Designing a minibinder against an EcsC family protein

How does a binder grip a surface that offers so little to hold? This site on an EcsC family protein from Mycobacteriales is largely helical and rich in alanine, glycine, serine and threonine, with a few larger hydrophobic side chains and some charged ones. A 71-residue minibinder meets it mainly with two helices. All structures and binding outcomes here come from computation, and none is an experimental measurement.

Target sequence: MARNWFRPTGDAHPLLAALDKGIAVPTPVIVGSVARIRRAHPDEPPALILARLEKRFLDTVTSSGAAVGAAAAIPAAGTGTALAAVGGETAFFMAAAALLTLSIAEVYGLPVEDVERRRTLVLAVALGDSGTMLVQRAMERFGNGWLTVLYPGQVPGTAVRVVNSALVRKFALKVGTKQGLVTLGKLAPMGIGAVVGAGGNRSLGHVLIRNARKAFGPPPANWPTPGPPAQRPV

Starting binder: MKKLLKKVFKLYAPAFREAYKKIKNDDGDDDDDYNDDDEDVVDDFLKIFARILGSVVDDELRDYFRRRDDD

Folding the sequences together gives this model.
């Protein structure tokens, strides 16, 4: 791996790099993961499948926290290994959060093929209301609501890149200082570096789920039609 | 740095799988016990973790899947 283009120089943050790893997951993996759950529960409506995706996410990040705790507890591992494990697990949480967000979009029948629009979606959800409102204001001239950004026929790529620059700056400001870590969910105990452990990750996961539910709104009652909810297929 | 990241993955991957199995099997719902679909979920997330650690753990990822397939 190339060293340190993600290293902060006051703005860039390792959590942004981790989000980008989750955002870069191939589309068939996202679609397939949702399809796998649907095949196992063929009679369930979107709302129940969403609940299963959320539980999978919570189980995943809880397991990751436990795994880091087990790895870090080995006496011969040394401080450097433990710090690397904690840092890697923190990045994993952010990648898993991105994957959950994209999986939710798949359930809603929203397009997820374009990496830049994925970044918009994931950053806006992670930032909560301030992120979705920023996108909504920027997308006002192109359509109704902030999710318009996902449709290449409605919003040109240049507008998406402008919005993404603003979202990245806002995200970096919120997480690039001591206060930024609080924005990601938690009035968790002081020593916010304790993203390690099953309980801490589960708590952060619940906050992400609340942000996502608020951002997407109520799930569809029925599985979406082949065309997206507007005028165009992807 | 590379030796450290490989050590991290070697410790993390089996612990993650074990923790995920335990959570699934302990939730009290027989329909939610660990199964082949959950194995695919674990594999997908380990791929994500490996990508976070970069190419230095590619050999460990291939070895993990080779061992799983042999089982």
């Amino acid at each position: 791996m190339a060293r340190n283009w993600f290293r902060p120089t006051g703005d860039a943050h390792p959590l942004l790099a981790a989000l980008d790893k989750g955002i870069a997951v191939p589309t068939p993996v996202i679609v397939g993961s949702v399809a796998r759950i649907r095949r196992a529960h063929p009679d369930e409506p979107p709302a129940l499948i969403l609940a299963r995706l959320e539980k999978r996410f919570l189980d995943t990040v809880t397991s990751s926290g436990a795994a880091v705790g087990a790895a870090a507890a080995i006496p011969a591992a040394g401080t450097g290994t433990a710090l690397a494990a904690v840092g890697g697990e923190t990045a994993f949480f952010m990648a898993a959060a991105a994957l959950l967000t994209l999986s939710i979009a798949e359930v809603y029948g929203l397009p997820v093929e374009d990496v830049e629009r994925r970044r918009t979606l994931v950053l806006a959800v992670a930032l909560g209301d301030s992120g979705t409102m920023l996108v909504q204001r920027a997308m006002e001239r192109f359509g109704n609501g902030w999710l318009t950004v996902l449709y290449p026929g409605q919003v040109p790529g240049t507008a998406v890149r402008v919005v993404n620059s603003a979202l990245v700056r806002k995200f970096a400001l919120k997480v690039g200082t001591k206060q930024g870590l609080v924005t990601l969910g938690k009035l968790a105990p002081m020593g916010i570096g304790a993203v390690v452990g099953a309980g801490g990750n589960r708590s952060l996961g619940h906050v992400l789920i609340r942000n996502a539910r608020k951002a997407f709104g109520p799930p569809p009652a029925n599985w979406p039609t082949p065309g997206p909810p507007a005028q165009r297929p992807v | 740095m590379k030796k450290l990241l490989k050590k991290v993955f070697k410790l993390y991957a089996p612990a993650f799988r074990e923790a995920y199995k335990k959570i699934k099997n302990d939730d009290g719902d027989d329909d939610d016990d660990y199964n082949d679909d959950d194995e695919d979920v674990v594999d997908d997330f380990l791929k994500i973790f490996a990508r976070i650690l970069g190419s230095v753990v590619d050999d460990e990822l291939r070895d993990y899947f080779r061992r799983r397939d042999d089982d």

Each variant is compared with the baseline, the best design up to that point. Swaps are always in the binder.

The first variant, L11I+F45D, is inferior by the score. In the baseline, L11 lies against target A71 and I74, while F45 covers target T60, F92 and A96. The variant has no reliable pose. A carboxylate on that mostly nonpolar patch is probably costly, though the two swaps cannot be separated.

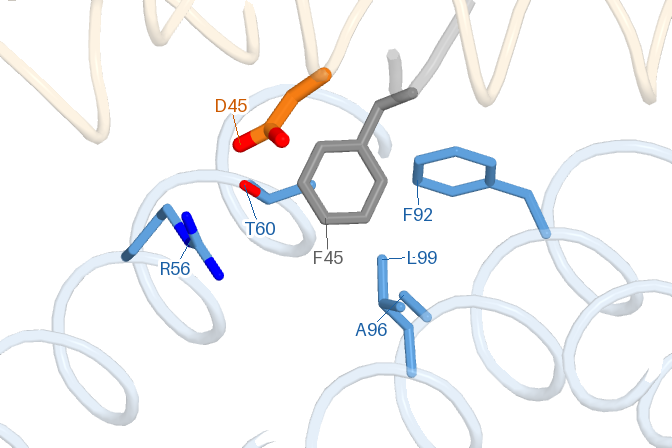
F45D overlaid on the baseline pose near target T60, F92 and A96, with the old side chain gray, the new one orange and target residues blue. These views use one predicted model apiece and draw its polar contacts as dashes; the discussion ignores those that don't recur across predictions.

F49H also scores as inferior. F49 rests on target G88 and F92, and with histidine the model cannot place the binder confidently. Glycine leaves room for a broad ring, and the smaller, more polar imidazole presumably fills it less well.

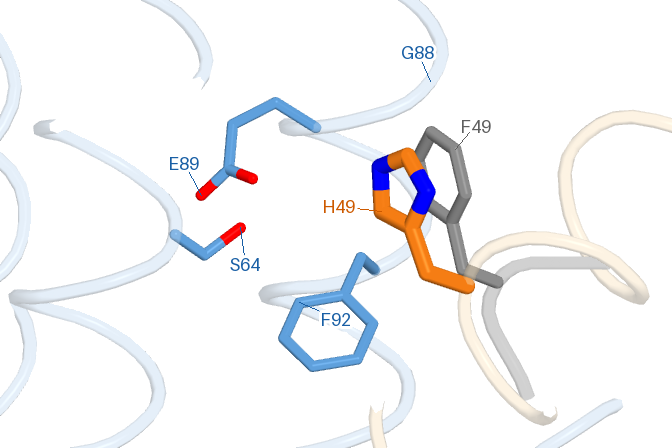
F49H beside target G88, E89 and F92.

With F16W+Y20F, the design is far inferior. F16 sits on target T60, S63 and S64. Y20 contacts target D59, T60 and S63, with a backbone hydrogen bond to S63. No dependable pose remains. The larger indole may crowd the surface, or the missing hydroxyl may matter.

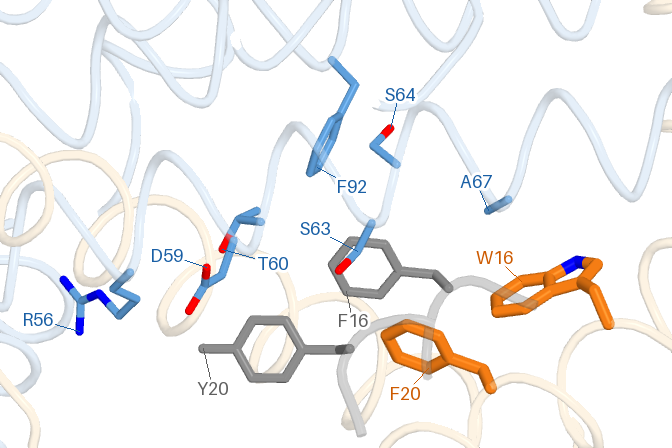
F16W+Y20F overlaid on the baseline pose near target D59, T60, S63 and S64.

L4Q+Y20S is inferior by the score, and its placement is uncertain. L4 normally lies over target G80 and T81. Glutamine makes that contact polar, while serine removes the ring spanning target D59, T60 and S63. Either could be responsible.

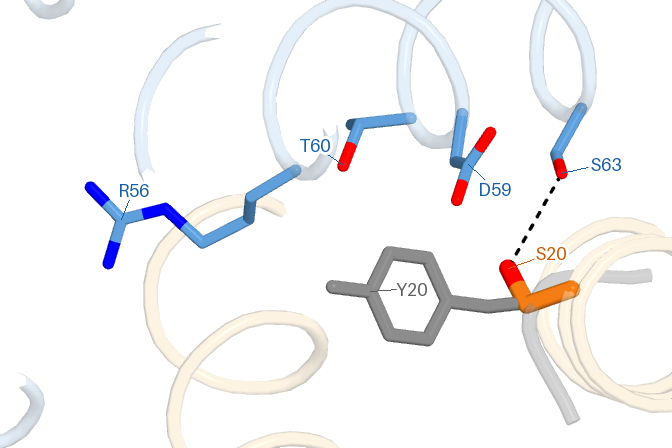
Y20S with target R56, D59, T60 and S63.

The single swap F16K proves far inferior. The ring over target T60, S63 and S64 gives way to a flexible, charged chain, and no clear pose emerges. Serine and threonine are polar, but this stretch apparently prefers a flat hydrophobic cover to a charge.

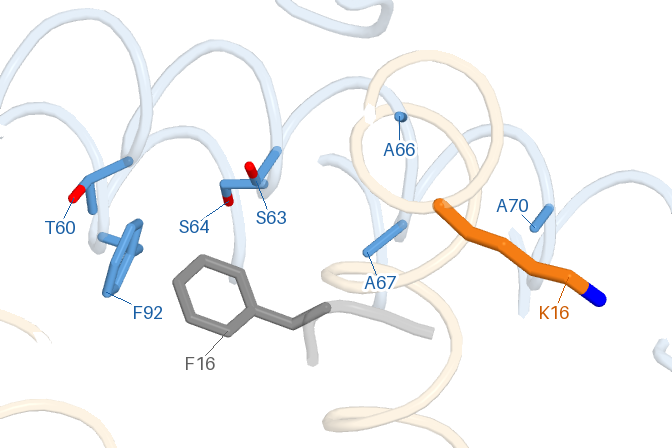
F16K overlaid on the baseline pose near target T60, S63 and S64.

L11M+R51E leaves the score about level, so the starting design remains the baseline. Methionine keeps the contact with target A71 and trades I74 for A77 and T81. R51 only grazes target K21 and V25, and glutamate finds no lasting partner. Both positions seem to have some latitude.

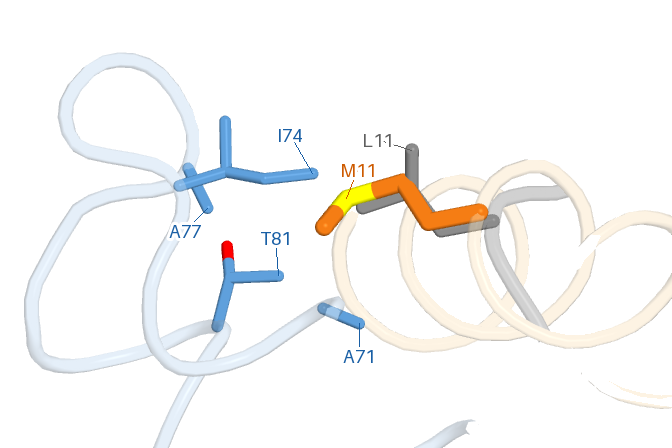
L11M among target A71, I74, A77 and T81.

I52V is superior by the score and becomes the baseline. Like isoleucine, valine packs against target A91 and F92, and it also reaches target K21. Elsewhere, binder F45 gains target R56 while binder L11 loses target A71. Removing one carbon may let the second helix settle more comfortably.

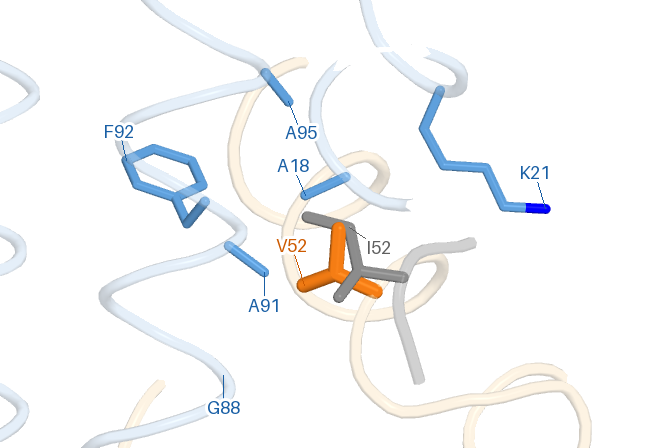
I52V with target K21, A91 and F92.

Next, S55I+D63R scores as superior and is carried forward. Neither position holds a steady target contact before or after. A close approach of like charges, binder D27 and target D59, disappears, which may help. The direct contacts offer no explanation, and neither swap can be credited alone.

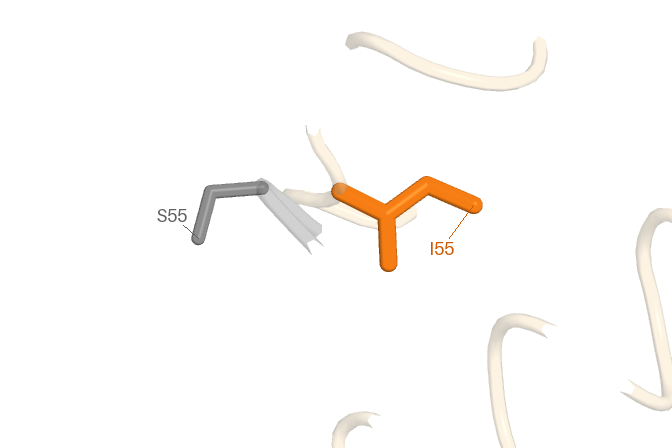
S55I, with no target residue near enough to be drawn.

Y12F+I48L is superior by the score, and both swaps join the baseline. Position 12 gives up its hydrogen bond to target S64 but still packs on S64 and A67, now adding V68. At position 48, leucine extends the contact from target F92 to A95 and A96. Binder F45 also gains target L99, and binder R51 hydrogen-bonds to the backbone of target A24. Broader nonpolar packing plausibly outweighs the lost bond, although each swap's share is unknown.

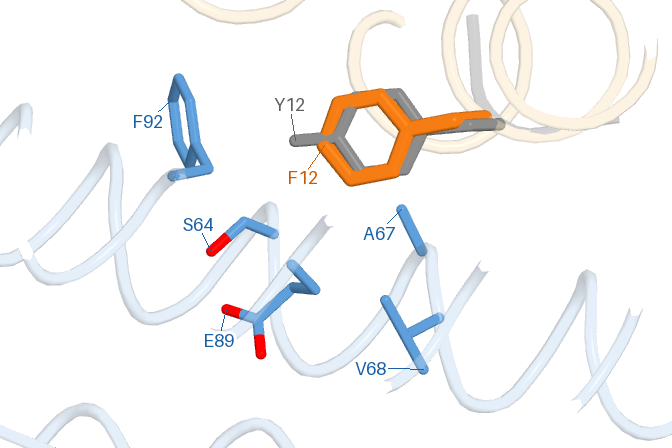
Y12F beside target S64, A67 and V68.

D37F+F49T comes out far inferior, with no trustworthy pose. D37 merely brushes target A40, whereas F49 covers target G88 and F92. Threonine is too short to replace that ring, which would agree with F49H, but the new phenylalanine may contribute too.

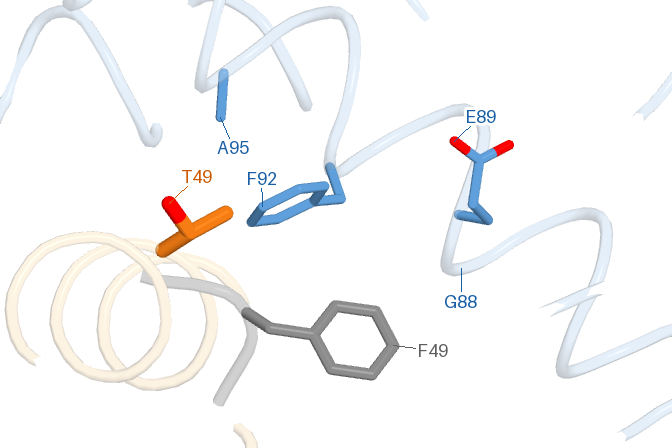
F49T overlaid on the baseline pose near target G88, F92 and A95.

By the score, D44H is far inferior. D44 forms a salt bridge with target R36, while histidine makes only glancing contact with target V29 and L99. The binder shifts, losing the contact of F45 with target R56 and the bond from R51 to target A24. The charge pair likely helps hold the second helix in register.

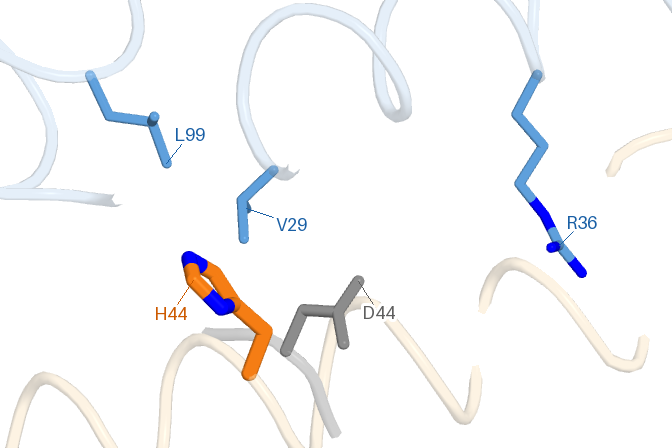
D44H with target V29, R36 and L99.

Y20F+L48S is likewise far inferior, and the model settles on no convincing pose. Serine cannot span target F92, A95 and A96 as leucine does, and position 20 loses its hydroxyl beside target D59 and S63. Y20 is never changed alone, so its own importance stays uncertain.

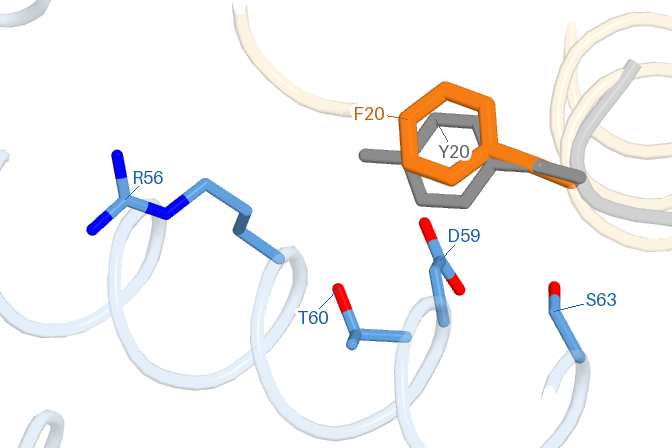
Y20F overlaid on the baseline pose near target D59, T60 and S63.

N35T scores as far inferior. Neither side chain at this loop position has a steady target contact. Elsewhere, binder V8 replaces K7 against target T81, F45 trades target R56 for A96, and R51 loses its bond to target A24. These small changes do not explain so large a drop, though the loop may favor a backbone shape that asparagine adopts more easily.

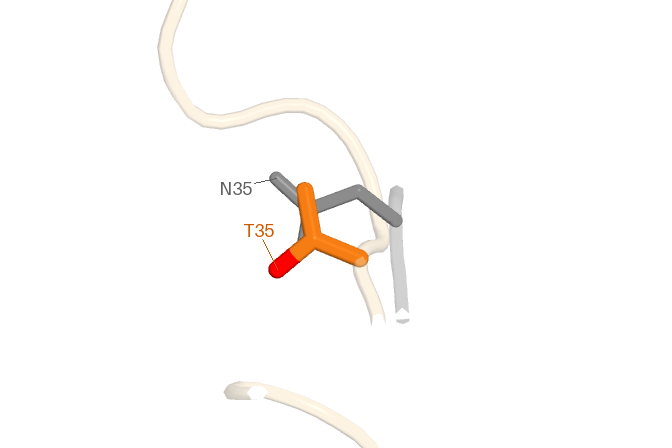
N35T, with no target residue near enough to be drawn.

D40S+F45Y is roughly even with the baseline and is not kept. Serine drops a faint contact with target R36. Tyrosine retains target R56, T60 and F92 but loses L99, and binder R51 again loses its bond to target A24. Set beside F45D, this suggests that position 45 tolerates a polar tip as long as the ring stays.

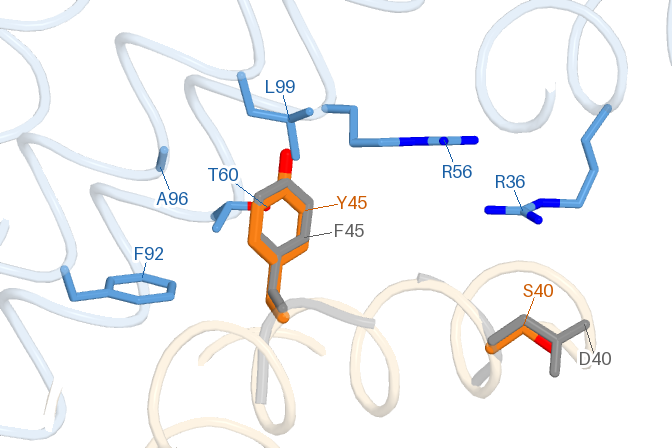
D40S+F45Y with target R36, R56, T60, F92 and L99.

L11V+L48M is inferior by the score. Valine packs on target A71, where leucine only skims A71, A77 and T81. Methionine meets the same target F92, A95 and A96 as leucine, while binder F45 loses target L99. The contacts leave the cause unclear, although methionine's flexibility or valine's weaker helix preference could play a part.

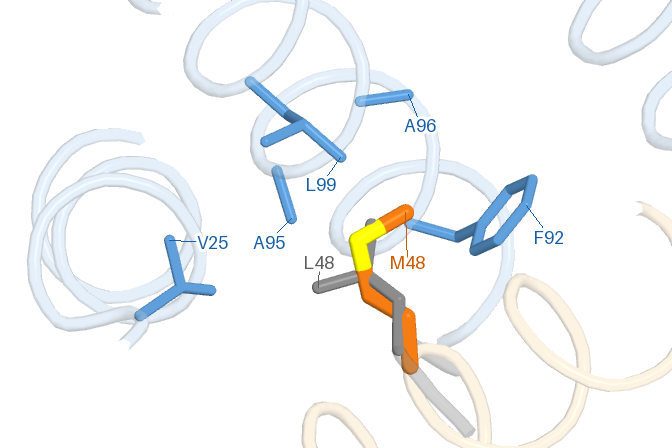
L48M near target F92, A95, A96 and L99.

The best design overall carries Y12F+I48L+I52V+S55I+D63R. It is far superior to the start by the score, and its interface is predicted with confidence.

Final binder: MKKLLKKVFKLFAPAFREAYKKIKNDDGDDDDDYNDDDEDVVDDFLKLFARVLGIVVDDELRRYFRRRDDD

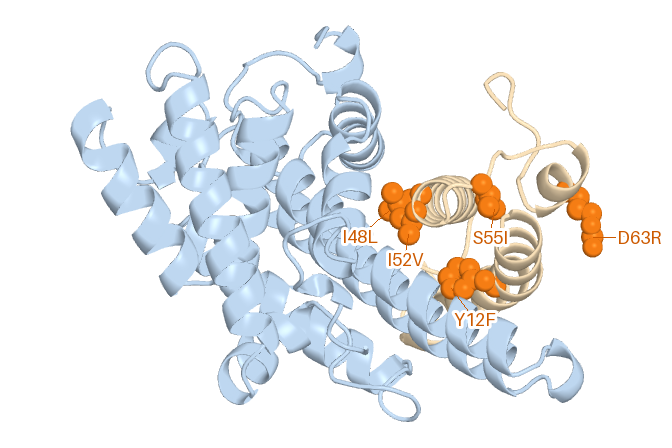
The final complex, with the target pale blue, the binder pale orange and side chains that differ from the start as orange spheres.

The predictions favor a binder that supplies the bulk this target's small side chains lack. On the first helix, that means phenylalanine at 16 over target T60, S63 and S64, flanked in the best design by F12 against target A67 and V68 and by Y20 against target D59 and S63. On the second, they favor hydrophobic residues around target F92: an aromatic ring at 45, leucine at 48, phenylalanine at 49 and a compact valine at 52. Aspartate at 44 pairs with target R36, and binder D27 makes another salt bridge with target K55.

The same predictions argue against charged or small polar side chains in the hydrophobic core, and against giving up the negative charge at 44. They also favor keeping N35, since even a loop residue with no steady target contact can matter greatly to predicted binding.